# Reading a minibinder's interface with a GspE family protein

The starting design is a 66-residue minibinder that lays two helices against its target, a GspE family protein from Lactobacillaceae, possibly a single domain of it.

Target sequence: MDRPSMVIRFIYVLKQDEHILDSESMEKIQLATKLRGLMVFSGPMGSGKTTLIYEVARKLSETKMVMSIEDPVEIREHNFLQLQVNEKSGMSYQELLKNGLRNRPDVFIIGEIRDGKTAEIAIQAALSGHLVLTTVHSKSTQGVWNRIVELGVREEHLKEALTAVIYQRMIPAKVGDLKIMAEIKSFHPALKGTKKKWTERLEEWKESGQITKEVFEDFQYG

Starting binder: MTEEEKAEIREIHLEIYRQDLEQAGGNRALRRHIRNFFLLLMGSLPEIFGPHAEEVRRRMERIFNQ

Here is the predicted structure of the unmutated complex.
């Protein structure tokens, strides 16, 4: 029995230049990055959140300064300034966030929002015009909003800072083939979110032979 | 914190700096951001770096110009 996270991570690295995400979804995400503000990627562990953020940010790094704060750094990117949490050396998450923003990156990747202090810093960076890419564990795009508010962020600030929430799952299509299905909820008038329902989109994958009936049944509710 | 522990932390940061520059390779803009970030970090940890800041800056210069 293979451990899913190890298999997914290895395969994902080997297939970085494949079309992991459909072109329509990727175009929406790329538009969202031009609108700046806060973009939140959500989904369970192993859903490819870091990989998708990195795919998006790698393109931006061709002309822009990308900085990340992660605990730990899992994917090395030589064109990012990747800051790893190391409590032993005084490089706490908060210390890195504070100094990272003073360095004035064009794109700021916060590995995960887990507490109110990190959430507030992410929101303030987005409100001051930064592009902030981050993750939040949630079962839905709706749950991301609730989670951030529960961490103490005022709803009016979140409404102004948030550009998009992306909910995603890593879907096994063929042996060795992994695809991300993403649902994009827009919080900016210039961005159109995903219109077609998740189950309908996944049904189309089943009908085209990309996934088995068993995979459809496992993932049909997101 | 002992002076030996502070010295070890300074060495850890200098090694991270060397590794970050090596990873950046010939990306001159990124190399400058790495340097500027370390300078900001040094300023935020005066107990660790303050008495030794000039020495650390000289070592950073040597590493940067390799």
């Amino acid at each position: 029995m293979d451990r899913p996270s190890m298999v997914i991570r290895f395969i994902y690295v080997l297939k970085q230049d494949e079309h992991i995400l459909d072109s329509e979804s990727m175009e929406k995400i790329q538009l969202a990055t031009k609108l700046r503000g806060l973009m939140v990627f959500s989904g369970p562990m192993g859903s490819g959140k870091t990989t998708l953020i990195y795919e998006v940010a790698r393109k931006l790094s061709e002309t822009k300064m990308v900085m990340s704060i992660e605990d730990p750094v899992e994917i090395r990117e030589h064109n990012f300034l990747q800051l790893q949490v190391n409590e032993k050396s005084g490089m706490s998450y908060q210390e890195l966030l504070k100094n990272g923003l003073r360095n004035r990156p064009d794109v700021f990747i916060i590995g995960e929002i887990r507490d109110g202090k990190t959430a507030e810093i992410a929101i303030q960076a987005a409100l001051s015009g930064h592009l902030v890419l981050t993750t939040v564990h949630s079962k839905s795009t709706q749950g991301v909003w609730n989670r951030i508010v529960e961490l103490g962020v005022r709803e009016e600030h979140l409404k102004e800072a948030l550009t998009a929430v992306i909910y995603q799952r890593m879907i096994p299509a063929k042996v060795g083939d992994l695809k991300i299905m993403a649902e994009i909820k827009s919080f900016h008038p210039a961005l159109k979110g995903t219109k077609k329902k998740w189950t309908e989109r996944l049904e189309e994958w089943k009908e085209s032979g990309q996934i088995t009936k068993e995979v459809f049944e496992d993932f049909q509710y997101g | 914190m002992t002076e030996e522990e502070k010295a070890e932390i300074r060495e850890i940061h200098l090694e991270i700096y060397r590794q970050d520059l090596e990873q950046a390779g010939g990306n001159r803009a990124l190399r400058r951001h790495i340097r500027n970030f370390f300078l900001l970090l040094m300023g935020s940890l005066p107990e660790i770096f303050g008495p030794h800041a000039e020495e650390v800056r000289r070592r950073m210069e040597r590493i940067f110009n390799q």

The binder's first helix runs from the target's Ser89 loop to its Glu77 and His78. The second crosses the target's Leu81 strand and reaches the helix bearing Glu95, Asn99 and Asn103.

Nothing here is measured: every structure and every effect on binding comes from computational prediction. Each mutant is compared with the baseline, meaning the best design up to that point.

## 1. L40F

The binder's Leu40 rests against the target's Arg102 and Asn103. What happens if L40F puts a ring there?

The mutant underperforms in silico, and the baseline stays. No reliable bound arrangement emerges, so there are no new contacts to read. Perhaps a rigid ring fits this polar surface less easily than leucine does.

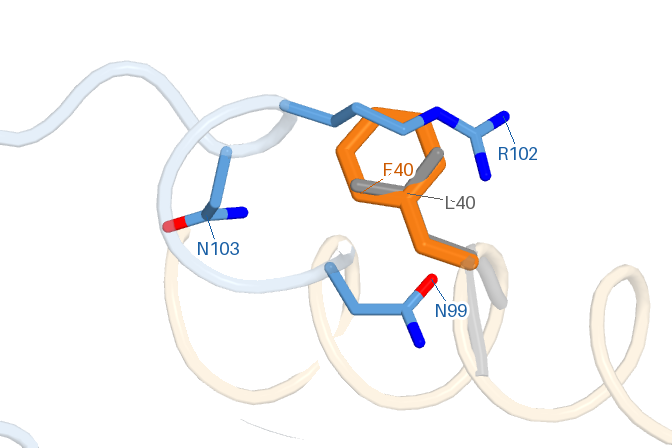
L40F, laid onto the baseline's pose near Asn99, Arg102 and Asn103, with the old side chain gray, the new one orange and target residues blue. Dashes in these pictures mark polar contacts in a single prediction; the text counts only contacts that most of the models share.

## 2. L45Q

Leu45, in a binder loop, only grazes the target's Ser89. Can a polar replacement, L45Q, matter so far out?

It is predicted to boost binding and joins the baseline. Gln45 merely brushes the target's Ser89 and Gly90. Elsewhere, the binder's His13 lets go of Ser89 and Met91, its Ile12 and Ile16 take up those partners, and its Phe37 reaches Asn103. The benefit may come from this resettling, since the glutamine's own contacts explain little.

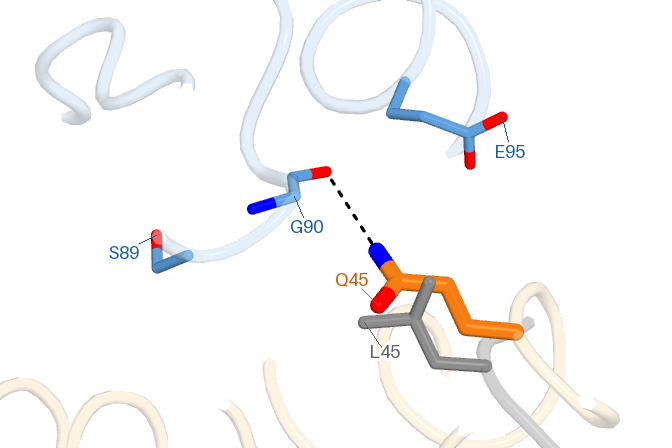
L45Q beside the target's Ser89, Gly90 and Glu95.

## 3. Q19L, N36I and F37M

On the binder, Gln19 has no lasting partner, Asn36 skims the target's Asn103, and Phe37 sits among the target's Leu81, Leu83, Leu96, Asn99, Gly100 and Asn103. How do Q19L, N36I and F37M fare together?

The trio is computed to be strongly unfavorable and is dropped. The model cannot place this mutant with any certainty. Losing the well-surrounded ring is the natural suspect, but simultaneous changes prevent assigning blame.

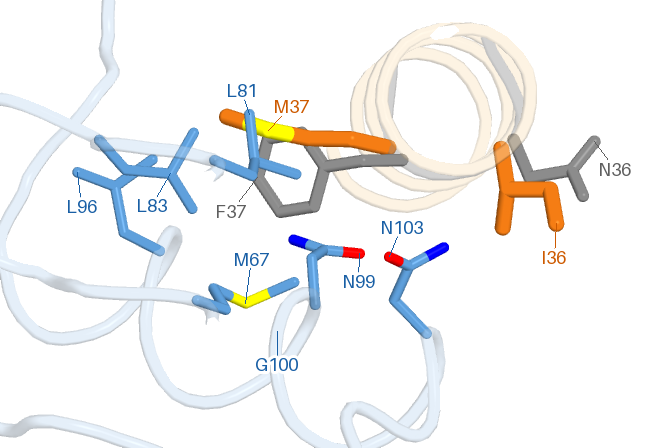
F37M and N36I, laid onto the baseline's pose near the target's Leu81, Leu83, Leu96 and Asn103.

## 4. A24I

The binder's Ala24 lies just within reach of the target's His78. What does the larger side chain of A24I do?

It is expected to hurt badly, so alanine stays. Ile24 makes only glancing contact with the target's His78 and Phe80. Meanwhile the binder's Gln23 shifts from His78 to Arg76, and its Asn27 loses the hydrogen bond to Asn79. The branched side chain probably displaces useful neighbors while adding little itself.

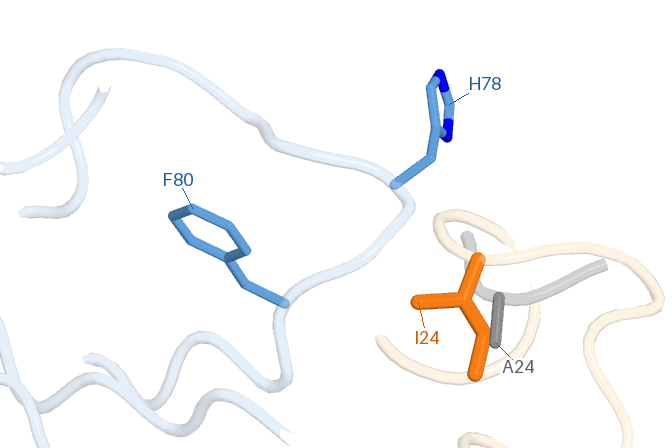
A24I next to the target's His78 and Phe80.

## 5. F37Q

The binder's Phe37 spans the target's Leu81 and Leu83 on one side and Leu96, Asn99, Gly100 and Asn103 on the other. With both leucines and asparagines around, how does F37Q do?

This change is predicted to diminish binding sharply and is discarded. No dependable complex is modelled. An amide likely makes a poor substitute for a flat, nonpolar face against the leucines.

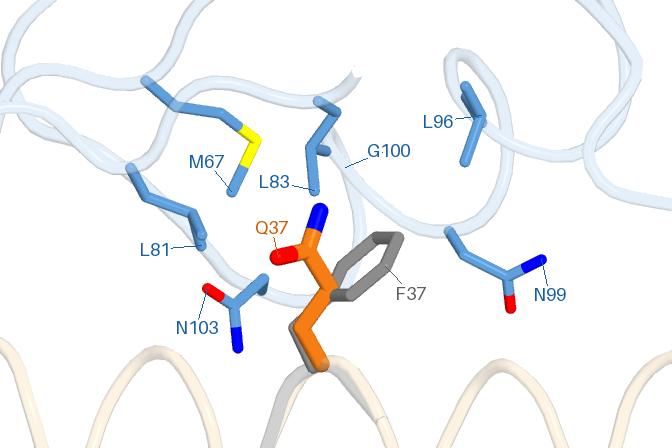
F37Q, laid onto the baseline's pose among the target's Leu81, Leu83, Leu96, Asn99 and Gly100.

## 6. H33F

In the baseline, the binder's His33 leans on the target's Met65. What follows when H33F exchanges one ring for another?

The mutant outperforms the baseline in silico by a wide margin and replaces it. Phe33 nestles among the target's Met65, Met67, Leu81, Asn103 and Pro105, and its backbone hydrogen-bonds to Asn103. The binder's Phe37 trades Asn103 for Met67, its Asp20 meets Leu81, and its His13 regains Met91. Methionine, leucine and proline make a greasy hollow, which plausibly prefers phenylalanine to the smaller, more polar histidine.

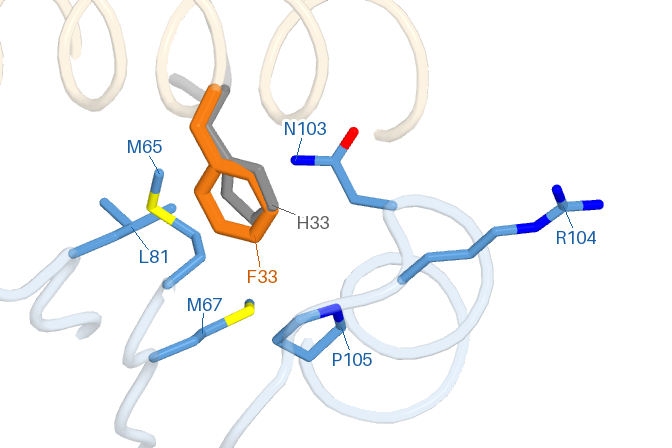
H33F with the target's Met65, Met67, Leu81, Asn103 and Pro105.

## 7. N36R

The binder's Asn36 still makes only faint contact with the target's Asn103. Does the longer reach of N36R make a difference?

The change is predicted to be harmless but no real help, and the baseline keeps asparagine. Arg36 does settle against Asn103, while the binder's Phe38 loses touch with the target's Leu83. A new contact need not bring a net gain.

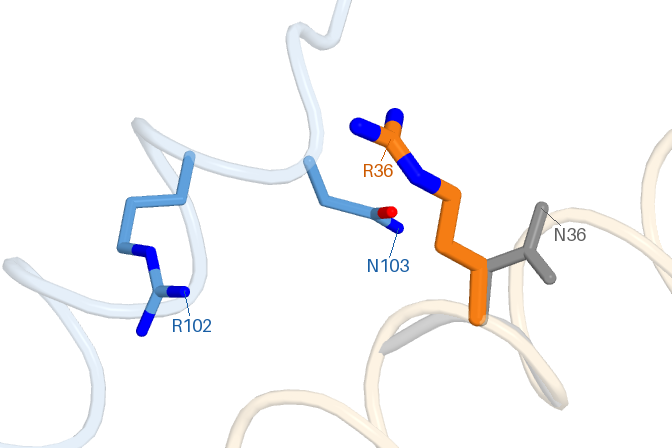
N36R near the target's Arg102 and Asn103.

## 8. L30I

The binder's Leu30 lies along the target's Asn79, Phe80 and Leu81. How much does it matter that L30I moves a methyl group?

A great deal: the change is predicted to be very harmful, and leucine is retained. The mutant has no trustworthy placement on the target. Isoleucine branches closer to the backbone, which may spoil the fit or strain the helix, though no contacts confirm either idea.

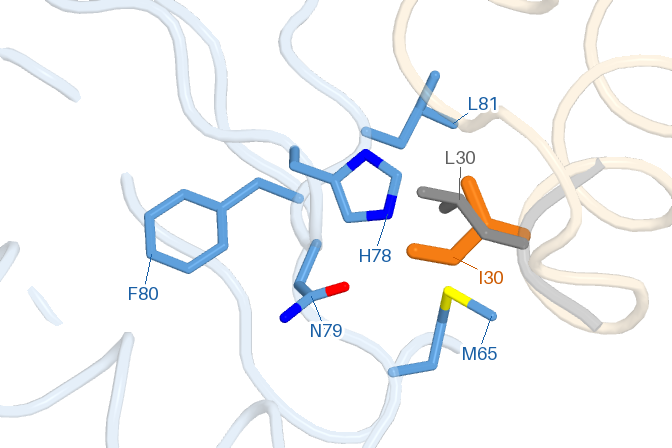
L30I by the target's Met65, Asn79, Phe80 and Leu81.

## 9. F37Y

The binder's Phe37 now touches the target's Met67, Leu81, Leu83, Leu96, Asn99 and Gly100. What comes of keeping the ring and adding a hydroxyl with F37Y?

The mutant underperforms severely in silico and is set aside. Tyr37 keeps most of those neighbors but exchanges Leu96 for Asn103. The binder's Phe38 also leaves Leu83, and its Leu41 leaves Leu96. As with glutamine, the pocket seems to resist a polar group, and the added length may disturb nearby packing.

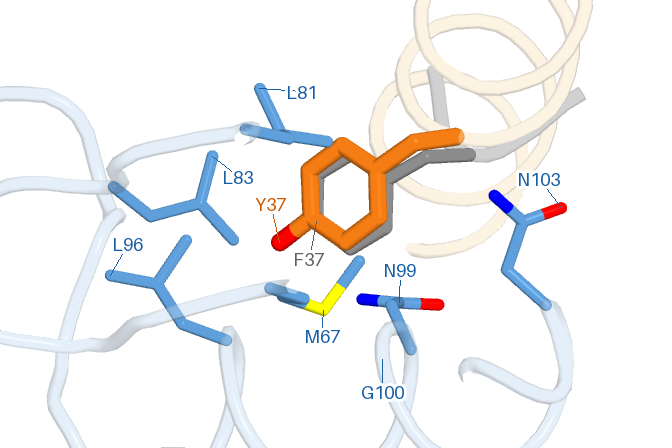
F37Y among the target's Met67, Leu81, Leu83, Leu96, Asn99 and Asn103.

## 10. D20Q, I34T and N36R

The binder's Asp20 and Ile34 both touch the target's Leu81, and its Asn36 hovers by Asn103. Where does combining D20Q, I34T and N36R lead?

The combination is computed to be favorable, and all three enter the baseline. Gln20 contacts the target's Leu81 and Gln82 and hydrogen-bonds to the Gln82 backbone. Thr34 stays against Leu81, and Arg36 hydrogen-bonds to both the side chain and backbone of Asn103. The binder's Gln23 adds a bond to the Phe80 backbone.

Amides suit the exposed backbone of a strand edge, which may explain the gain. N36R alone was neutral, but neither of its companions is tested separately, so the credit belongs to the set.

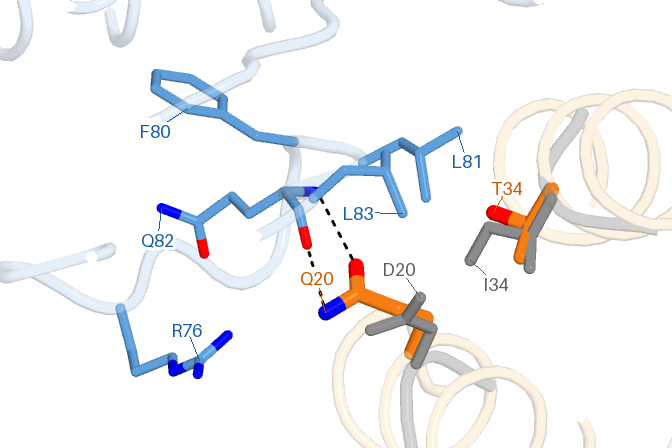
D20Q and I34T along the target's Phe80, Leu81, Gln82 and Leu83.

## 11. Q23R, F33H and Q45L

The binder's Gln23 touches the target's His78 and hydrogen-bonds to Gln82 and the backbones of Glu77 and Phe80. Its Phe33 occupies the hollow by Met65, and its Gln45 brushes the Ser89 loop. What if Q23R arrives with two reversions, F33H and Q45L?

Together they are expected to hurt, and none is kept. Arg23 retains His78 but loses the hydrogen bonds and brings its positive charge near the target's Arg76. His33 touches only Met65, while Leu45 meets Glu95. Repulsion, lost bonds and a less filled hollow could all contribute.

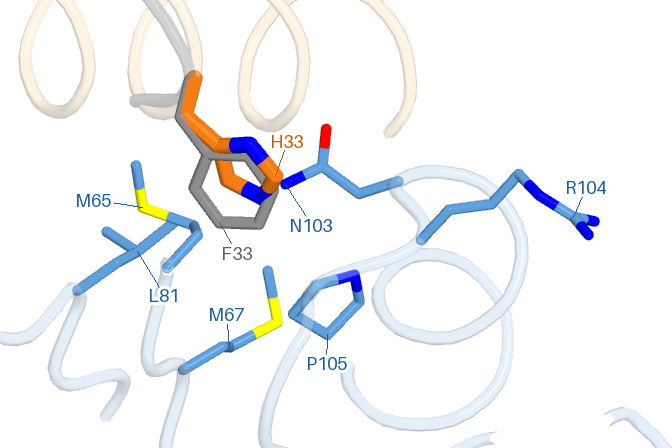
F33H beside the target's Met65, Met67, Leu81, Asn103 and Pro105.

## 12. F33W

The binder's Phe33 sits among the target's Met65, Met67, Leu81, Asn103 and Pro105. How does that site take the larger ring of F33W?

Predicted binding is essentially unchanged, so phenylalanine remains. Trp33 keeps those partners, reaches the target's Val66 and adds a hydrogen bond to the Asn103 backbone. However, the binder's Leu30 comes off Leu81 and its Phe37 off Leu96. The hollow appears to accept either large aromatic, with tryptophan's gains perhaps offset next door.

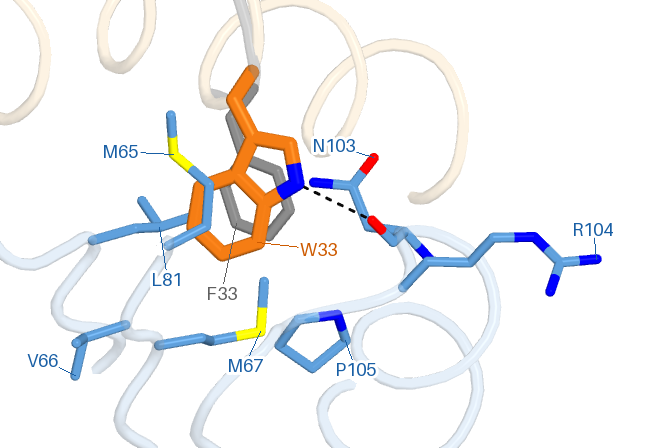
F33W with the target's Met65, Val66, Met67, Leu81, Asn103 and Pro105.

## 13. R36D

The binder's Arg36 lies against the target's Asn103 and hydrogen-bonds to it. What is the effect of reversing the charge with R36D?

The change is computed to be neutral, and the baseline keeps arginine. Asp36 scarcely reaches Asn103, so the hydrogen bonds vanish at no evident cost. Such bonds may be worth little where water can replace them, which fits the similar showing of asparagine and arginine earlier.

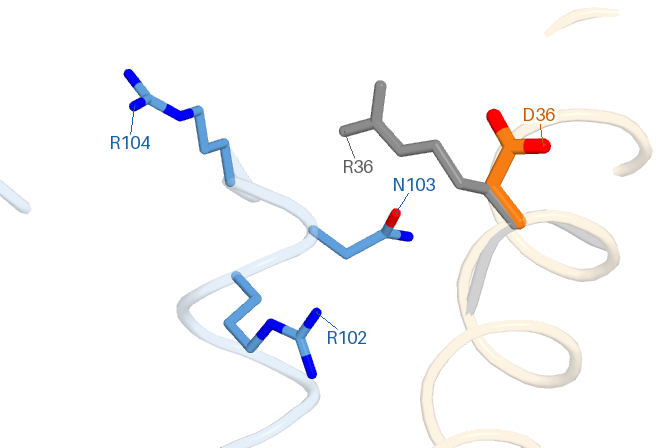
R36D near the target's Arg102, Asn103 and Arg104.

## 14. Q20Y

The binder's Gln20 contacts the target's Leu81 and Gln82 and bonds to the Gln82 backbone. How does an aromatic, Q20Y, fare along this strand?

It is predicted to diminish binding and is not adopted. Tyr20 keeps those interactions and adds the target's Leu83 and a hydrogen bond to the Gln84 backbone. Yet the binder's Gln23 loses its hold on Glu77, and its His13 leaves Met91. The bulky ring may make its contacts by pushing the first helix out of position.

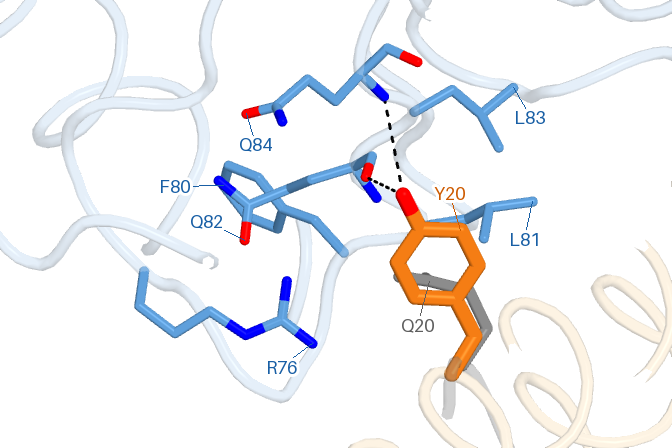
Q20Y along the target's Leu81, Gln82, Leu83 and Gln84.

## 15. S44D

The binder's Ser44 hydrogen-bonds to the target's Glu95 and Asn99. What does a negative charge, S44D, bring here?

The mutant performs about as well as the baseline in silico, and serine stays. Asp44 keeps the bond to Asn99 and forms salt bridges with the target's Lys98 and Arg102, but it also sits near the negative Glu95. Attraction and repulsion may roughly cancel.

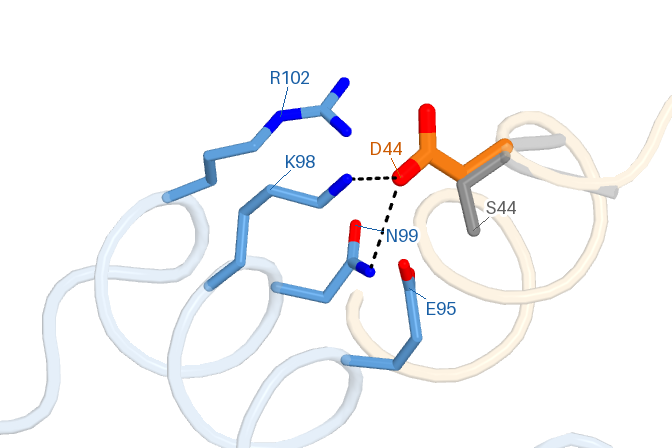
S44D among the target's Glu95, Lys98, Asn99 and Arg102.

## What the target wants

The best design is the mutant from section 10, carrying D20Q, H33F, I34T, N36R and L45Q. It far outperforms the starting design in silico, and its interface is modelled with confidence.

Final binder: MTEEEKAEIREIHLEIYRQQLEQAGGNRALRRFTRRFFLLLMGSQPEIFGPHAEEVRRRMERIFNQ

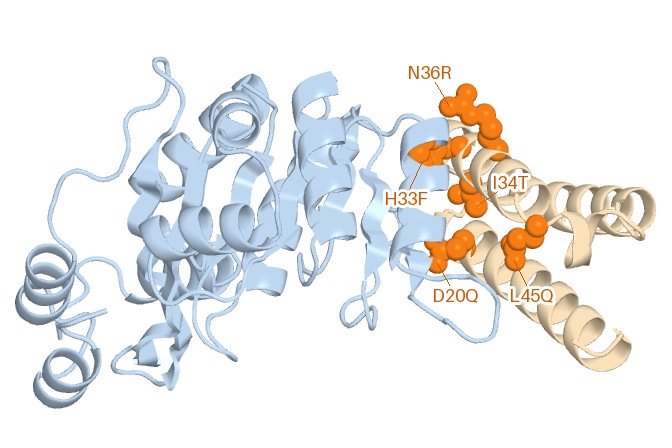
The final complex, with the target pale blue, the binder pale orange and side chains that differ from the start as orange spheres.

The predictions favor a nonpolar center on the binder's second helix. They call for phenylalanine at 37, between the target's Leu81 strand and Leu96 helix, and phenylalanine or tryptophan at 33, in the hollow by Met65, Met67 and Pro105. Leucine is preferred over the alternatives tried at 30 and 40.

Around that center, they favor neutral polar side chains: the binder's Gln20 and Gln23 bonding to the target's backbone from Glu77 to Gln82, with a small residue at 24 leaving Asn27 free to reach Asn79. Glutamine is preferred at 45, for reasons that remain unclear. Binder position 36 tolerates either charge, and 44 accepts serine or aspartate.

The predictions argue against polar groups at binder position 37, isoleucine at 30, extra bulk at 20, 24 or 40 and, more tentatively, a positive charge at 23 beside the target's Arg76.